The target is a bacterial DUF3253 domain-containing protein, or possibly one domain of it.

Target sequence: MKPAESTIRATIASLLKERGLGKTICPSEVARAIAGDTRRDWEPWMQQVRDTAAAMADEGSLQVTQRGHAVNAATAKGPIRLRLR

Starting nanobody, numbered sequentially along the chain: QVQLVESGGGLVQAGGSLRLSCAASGFTFPPLGYYWYRQAPGKEREWVAAIWLILAKTRYADSVKGRFTISRDNAKNTVYLQMNSLKPEDTAVYYCNVLTLTSKRGLITYWGQGTQVTVSA

The predicted pose of the binder on its target:
Amino acid sequence: MKPAESTIRATIASLLKERGLGKTICPSEVARAIAGDTRRDWEPWMQQVRDTAAAMADEGSLQVTQRGHAVNAATAKGPIRLRLR
Amino acid sequence: QVQLVESGGGLVQAGGSLRLSCAASGFTFPPLGYYWYRQAPGKEREWVAAIWLILAKTRYADSVKGRFTISRDNAKNTVYLQMNSLKPEDTAVYYCNVLTLTSKRGLITYWGQGTQVTVSA
């Protein structure tokens, strides 16, 4: 597992644990938690976060939705929601 | 197997302080983060504080910011929660929780048994 991937996995899990059972987060919350609130710093993380969320969904640990429908986090366009399965 | 043992709870007057400890052992893989949760009678368990080990960040629920501090002694695998300016609404059972890897890239958490904190008016 690449260092960036393990960081993103831990961050997704940590944010969802802090948020509470049944709640969701978006990829930008993960990127900001890693890189800070400045857009120039967190935006480059966005695709890596989406790719990692897609892998977690394939493994069955995460649910990824858009407008209520399961989507592939790596390729979906527009806002998505992440939830622990 | 991972084990977490909380200690340091007790009865304290409002405005007082307590320091909780969570001794952790039995890791096969390094821990990724430690968390404090609490559960008051009749309420859902709520997150209080976290220390994220990879990013070296501490995080707090809004209700405890500025009053509580989470810290870790790396040499002892022990996490602390320093609780200052305690209020009656801080009365709860406090639980330590750890996030760690499994051998298969998965993530798992373990809970301690909890320690009671009672803050009298």
């Amino acid at each position: 597992m690449k260092p960036a991937e393990s960081t993103i996995r831990a961050t997704i899990a940590s944010l969802l644990k802090e948020r509470g059972l049944g709640k969701t987060i978006c990829p930008s919350e993960v990127a900001r938690a890693i890189a800070g609130d400045t857009r120039r710093d967190w935006e480059p993380w966005m695709q890596q976060v989406r790719d990692t969320a897609a892998a977690m969904a394939d493994e069955g640990s995460l649910q990824v939705t858009q407008r209520g429908h399961a989507v592939n986090a790596a390729t979906a366009k527009g806002p998505i929601r992440l939830r622990l399965r | 197997q991972v084990q977490l043992v909380e200690s340091g709870g007790g009865l304290v007057q409002a405005g007082g302080s307590l320091r909780l400890s969570c001794a952790a052992s039995g890791f096969t893989f390094p821990p990724l983060g430690y968390y404090w949760y609490r559960q008051a009678p009749g309420k859902e368990r709520e997150w209080v504080a976290a220390i994220w080990l990879i990013l070296a960040k501490t995080r707090y629920a809004d209700s405890v910011k500025g009053r509580f501090t989470i810290s870790r002694d790396n040499a002892k695998n022990t996490v602390y929660l320093q609780m200052n300016s305690l209020k009656p609404e801080d009365t709860a059972v406090y639980y330590c929780n750890v996030l760690t890897l499994t051998s298969k890239r998965g993530l798992i958490t373990y809970w301690g048994q909890g320690t009671q904190v009672t803050v009298s008016a």

All structures here are computed, and every statement about binding is a prediction drawn from a modeled interface, not a measurement.

With L55I, the binder is expected to bind less tightly. In CDR2, Leu55 rests against the target's helical residues Thr7 and Ile34, whereas isoleucine only grazes them, along with Thr11 and Ala33. The side chains are equally large, so branching nearer the backbone probably spoils the fit. The starting design remains the template.

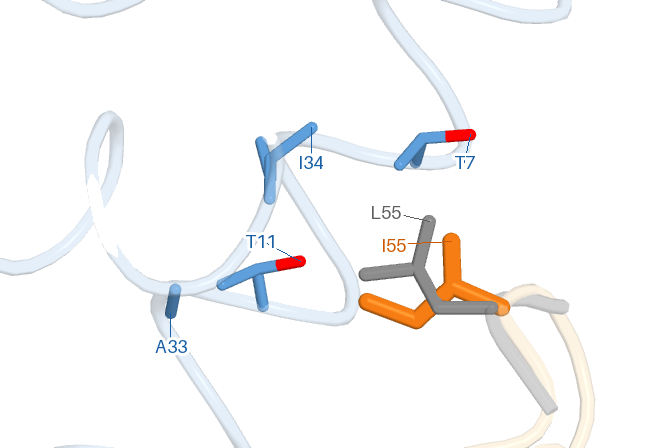
L55I beside target Thr7, Thr11, Ala33 and Ile34, with the old side chain gray, the new one orange and target residues blue. The close-ups each come from a single predicted structure, whose polar contacts are dashed; the description keeps to bonds found in a majority of the models.

Under I54P, the predicted interface becomes much weaker. Proline loses the packing of Ile54 against target Thr7, while binder Leu55 leaves Thr7 and Ile34, and binder Leu107 leaves Arg9. In this template, a rigid proline may hold CDR2 in an unfavorable position.

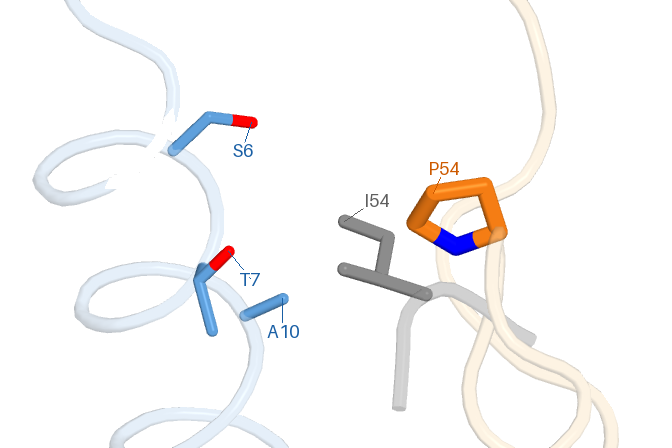
I54P with target Ser6, Thr7 and Ala10.

L32F/I54P, compared with the template, is predicted to reduce affinity sharply. In CDR1, Phe32 settles on target Ala10, which leucine scarcely reached, and binder Leu107 also meets Ala10. However, Pro54 and Leu55 again lose their hold on the target, so the phenylalanine does not appear to offset the proline.

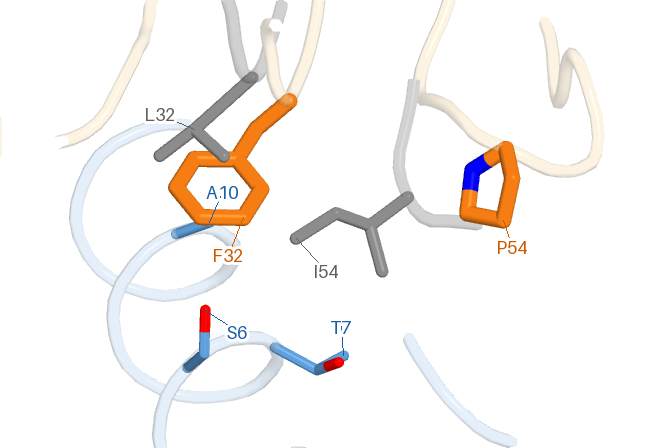
L32F/I54P with target Ser6, Thr7 and Ala10.

For Y35L, computed binding is far lower. Tyr35 in CDR1 hydrogen-bonds to target Ser14 and lies against both Ser14 and Lys17. Leucine has neither the hydroxyl nor the flat ring, and the variant cannot be placed reliably on the target, suggesting that the tyrosine helps anchor the complex.

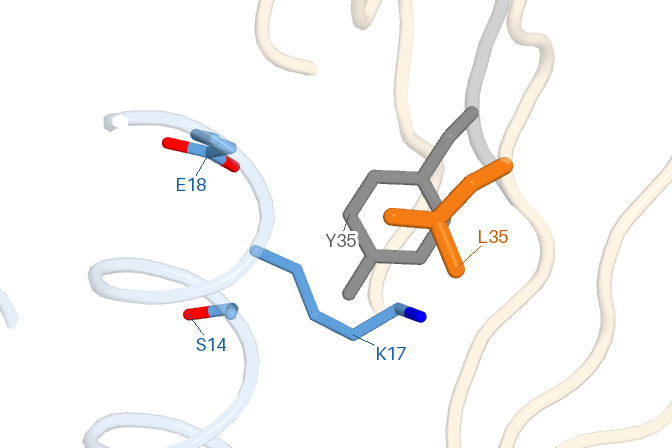
Y35L with target Ser14, Lys17 and Glu18.

Our model estimates that R59H diminishes binding. Arg59 in CDR2 forms a salt bridge with target Glu18. Histidine still packs there and makes a hydrogen bond, but it is shorter and mostly uncharged. Losing the charge pair seems to outweigh new contacts from binder Ala50 to Glu18 and from the binder's Arg105 backbone to Arg9.

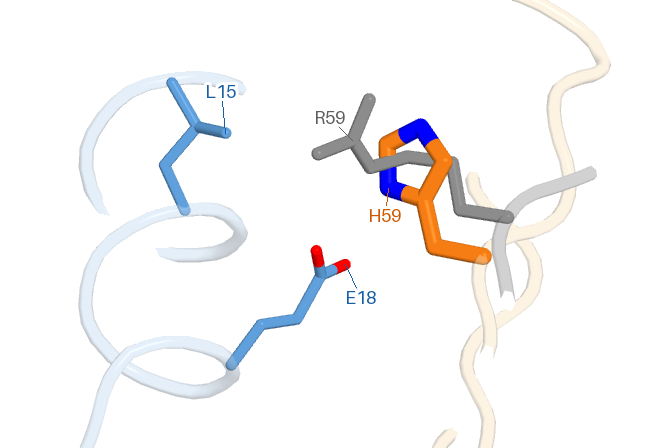
R59H with target Leu15 and Glu18.

With T109Y, the binder is expected to bind less tightly. This CDR3 position stays against target Lys17 and adds a hydrogen bond to the target backbone at Ala13. Yet binder Tyr35 no longer packs on Lys17, and framework Tyr37 loses its hydrogen bond to the lysine side chain, perhaps because the added ring crowds the site. The template is still the starting design.

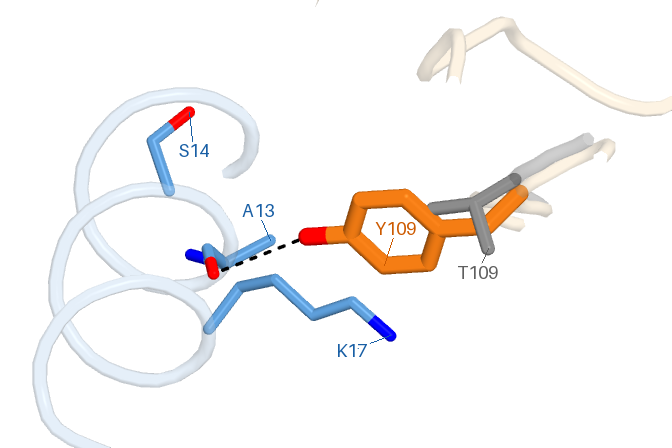
T109Y with target Ala13, Ser14 and Lys17.

Under L32F/L101E/T109D, the modeled interface becomes stronger. Phe32 covers target Ala10 and Ala13. In CDR3, Glu101 forms a salt bridge with target Arg9 where leucine made no lasting contact, and Asp109 replaces simple packing with a salt bridge to target Lys17. Binder Tyr37 and Leu99 also close on Lys17, although Tyr35 stops packing on Ser14 and Leu107 leaves Arg9. Matching acids to the helix's basic residues plausibly helps, but the mutations' contributions cannot be separated. This variant becomes the template.

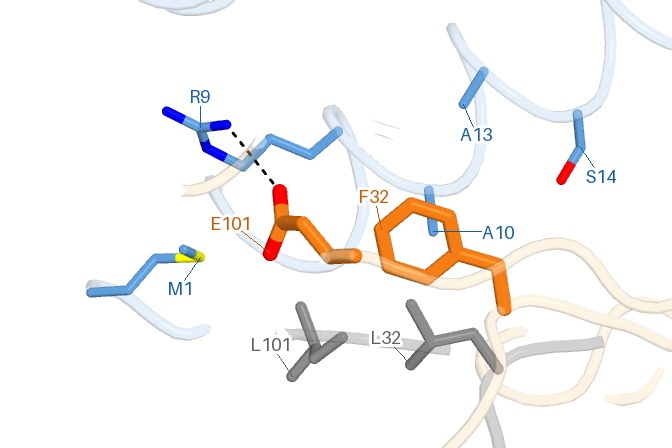
L32F and L101E with target Met1, Arg9, Ala10, Ala13 and Ser14.

Y35Q/W52Q, compared with the new template, is predicted to reduce affinity greatly. Gln35 keeps contact with target Lys17 but loses the hydrogen bond to Ser14. In CDR2, Trp52 spans target Thr11, Ser14, Leu15, Glu18 and Ala33 and hydrogen-bonds to Glu18; glutamine instead touches Ala10 and hydrogen-bonds to Thr11. Binder Asn97 also loses its hydrogen bond to Lys17. Either mutation, or both, could be responsible.

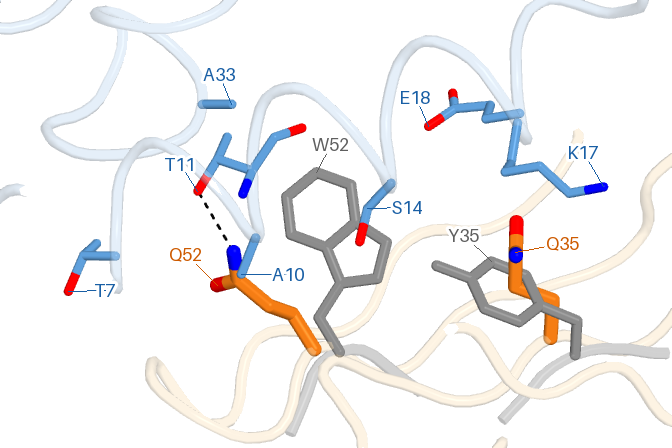
Y35Q/W52Q with target Thr7, Ala10, Thr11, Ser14, Lys17, Glu18 and Ala33.

For F32Q/A50R/L107Q, predicted binding is much lower, and no dependable pose emerges. Glutamines replace Phe32, which covers target Ala10 and Ala13, and CDR3 Leu107, which lies on Ala13 and Ser61. A long arginine replaces CDR2 Ala50 at the edge of target Glu18. Lost nonpolar packing and crowding are both possible causes.

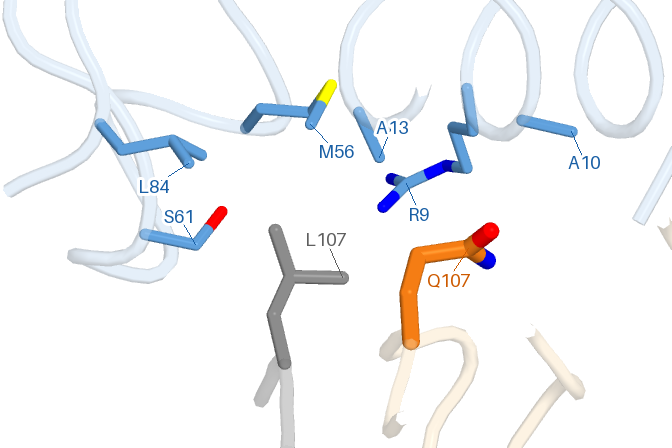
L107Q with target Arg9, Ala10, Ala13, Met56, Ser61 and Leu84.

Our model estimates that R105Y greatly diminishes binding. Despite lying near the like charge of target Arg9, Arg105 in CDR3 forms salt bridges with target Glu5 and Glu59. Tyrosine retains only the packing on Met1, while binder Phe32 leaves Ala13 and Leu107 leaves Ser61. This acidic patch appears to favor a long, positive side chain.

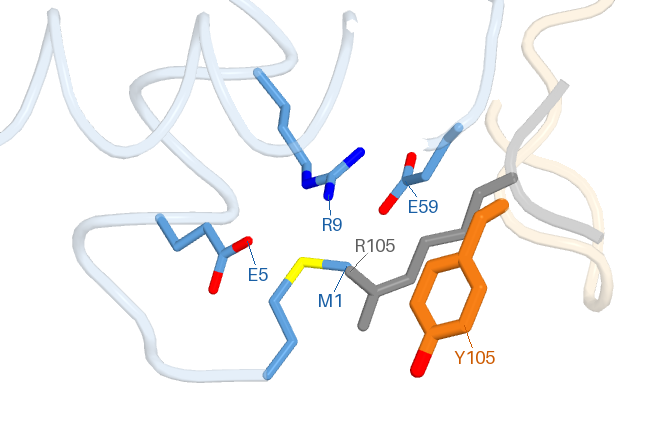
R105Y with target Met1, Glu5, Arg9 and Glu59.

With W52I/L99M, the binder is expected to bind more tightly. Ile52 trades the tryptophan's broad footprint and hydrogen bond for compact packing on target Ala10 and Ser14. In CDR3, Met99 keeps the leucine's contact with target Lys17 but not with Ala13. Elsewhere, binder Phe32 reaches Arg9, Tyr35 packs on Ser14 again and Ile54 meets Ser6, while Leu107 leaves Ala13. The smaller residue at 52 may let its neighbors seat better, though neither mutation is tested alone. Both pass into the template.

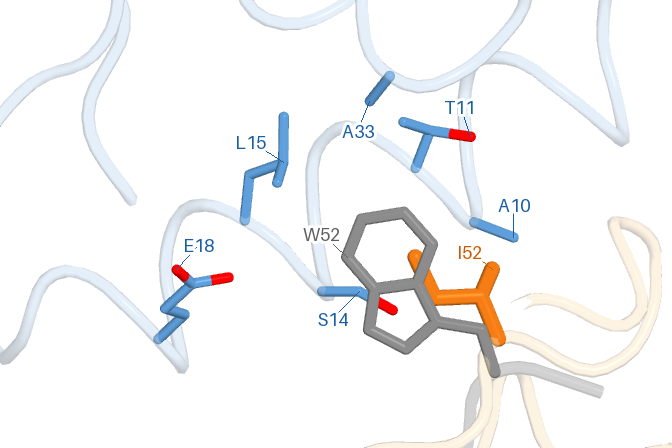
W52I with target Ala10, Thr11, Ser14, Leu15, Glu18 and Ala33.

Under L55G/L107F, the predicted interface becomes far weaker. Glycine has no side chain to lay against target Thr7 and Ile34, and nearby binder Lys57 loses its hydrogen bond to the target backbone at Ala33. Phe107 contacts target Ala13 instead of Ser61, and binder Phe32 leaves Arg9. A looser CDR2 would fit the L55I result, but the phenylalanine may also contribute.

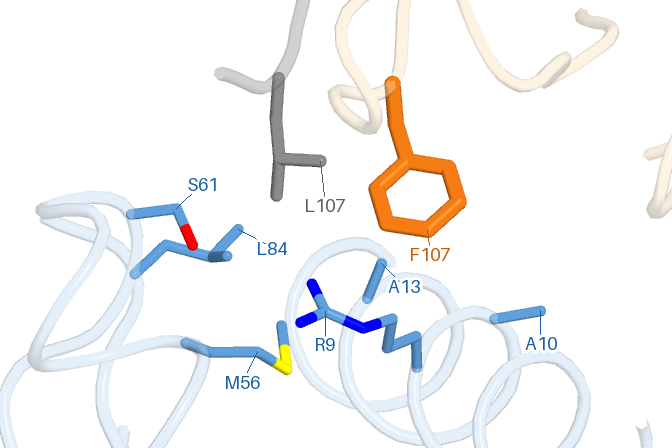
L107F with target Arg9, Ala10, Ala13, Met56, Ser61 and Leu84.

Y35F/R59P/L107F, compared with the template, is predicted to reduce affinity substantially. Phe35 preserves the packing on target Ser14 and Lys17 but cannot hydrogen-bond to Ser14. Pro59 touches target Glu18 without the salt bridge, and binder Leu55 slips from Thr7 toward Ala33. Phe107 reaches target Ala13 and Met56, yet this added packing apparently cannot make up for the losses.

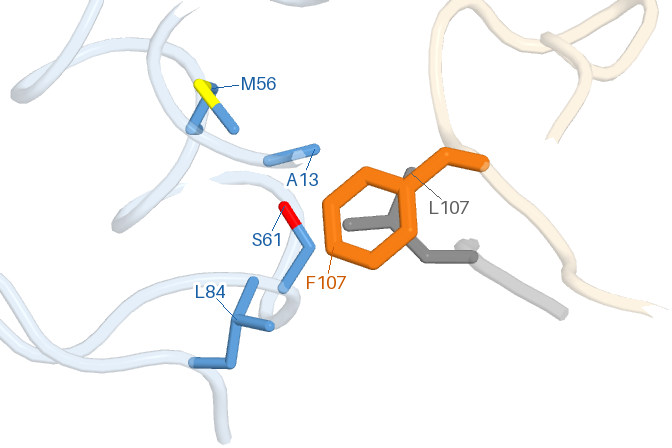
L107F with target Ala13, Met56, Ser61 and Leu84.

For A56S, predicted binding is essentially steady. Neither alanine nor serine at this CDR2 position makes a persistent contact with the target, so the added hydroxyl presumably has little to offer the interface. The template keeps its alanine.

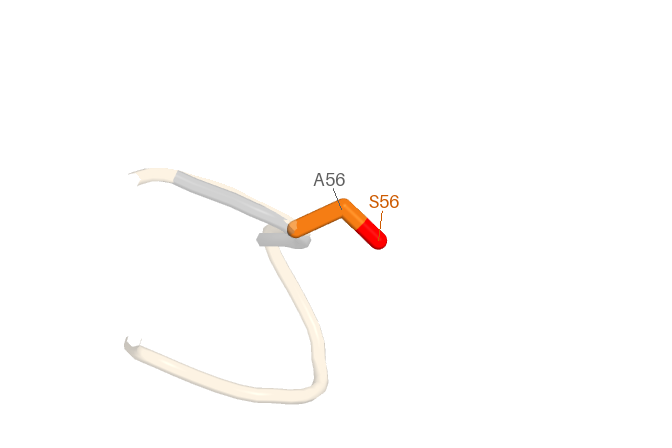
A56S, with no target residue near enough to be drawn.

Our model estimates that Y35Q/L55H/E101Q severely diminishes binding. The mutations remove the tyrosine that engages target Ser14 and Lys17, put a polar ring where leucine meets target Thr7 and Ile34, and neutralize the partner of target Arg9. The variant has no reliable pose, so these losses cannot be weighed individually.

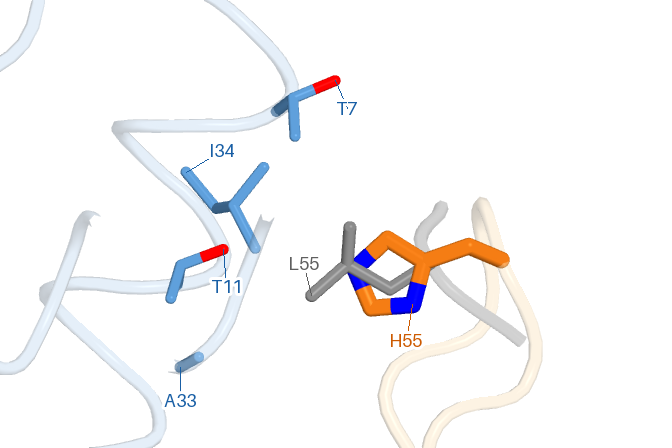
L55H, laid onto the template's pose, with target Thr7, Thr11, Ala33 and Ile34.

With I54P, the binder is now expected to bind more tightly, in contrast to the earlier steps that introduced this proline. Pro54 gives up target Ser6 but stays on Thr7, as does binder Leu55. The nearby change from Trp52 to isoleucine may allow the loop to accommodate proline, although other positions have changed too. The contacts do not explain the gain: Leu55 leaves Ile34, binder Tyr37 and Lys57 lose hydrogen bonds to the target backbone, and binder Glu101 approaches the like charge of target Glu59. The mutation is retained.

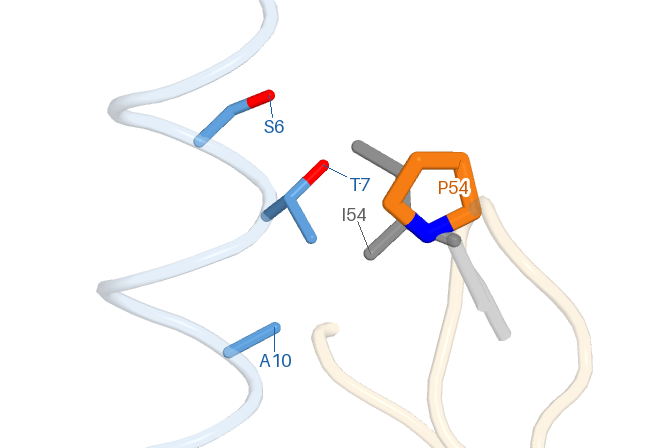
I54P with target Ser6, Thr7 and Ala10.

The best design overall carries L32F/W52I/I54P/L99M/L101E/T109D. It has a confidently modeled interface and is predicted to bind far better than the starting nanobody.

Final sequence: QVQLVESGGGLVQAGGSLRLSCAASGFTFPPFGYYWYRQAPGKEREWVAAIILPLAKTRYADSVKGRFTISRDNAKNTVYLQMNSLKPEDTAVYYCNVMTETSKRGLIDYWGQGTQVTVSA

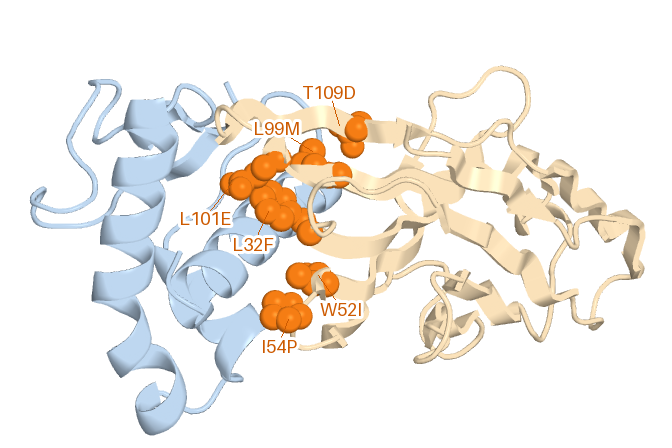
The final complex, with the target pale blue, the binder pale orange and side chains that differ from the start as orange spheres.

The predictions favor a binder that follows the target helix from Thr7 to Glu18 and complements its charges. This means acids at binder positions 101 and 109, facing target Arg9 and Lys17, and arginines at 59 and 105, facing target Glu18 and Glu59. Binder Tyr35 supplies a ring and a hydroxyl at Ser14, while binder Tyr37 and Asn97 hydrogen-bond to Lys17 and Trp47 packs on Glu18.

Nonpolar side chains complete the favored surface: Phe32 over target Ala10 and Ala13, a compact Ile52 on Ala10 and Ser14, Leu55 on Thr7, Met99 on Lys17 and Leu107 on Ser61. The support for positions 32, 52, 99, 101 and 109 comes from combined mutations, and proline at 54 is favored only in the later template.

The predictions argue against replacing Tyr35, Leu55 or either arginine, and against a bulky ring at 109. Variants that replace Leu107 also fare poorly, though always alongside other mutations. Added contacts are not favored when they come at the cost of the polar interactions around target Ser14, Lys17 and Glu18.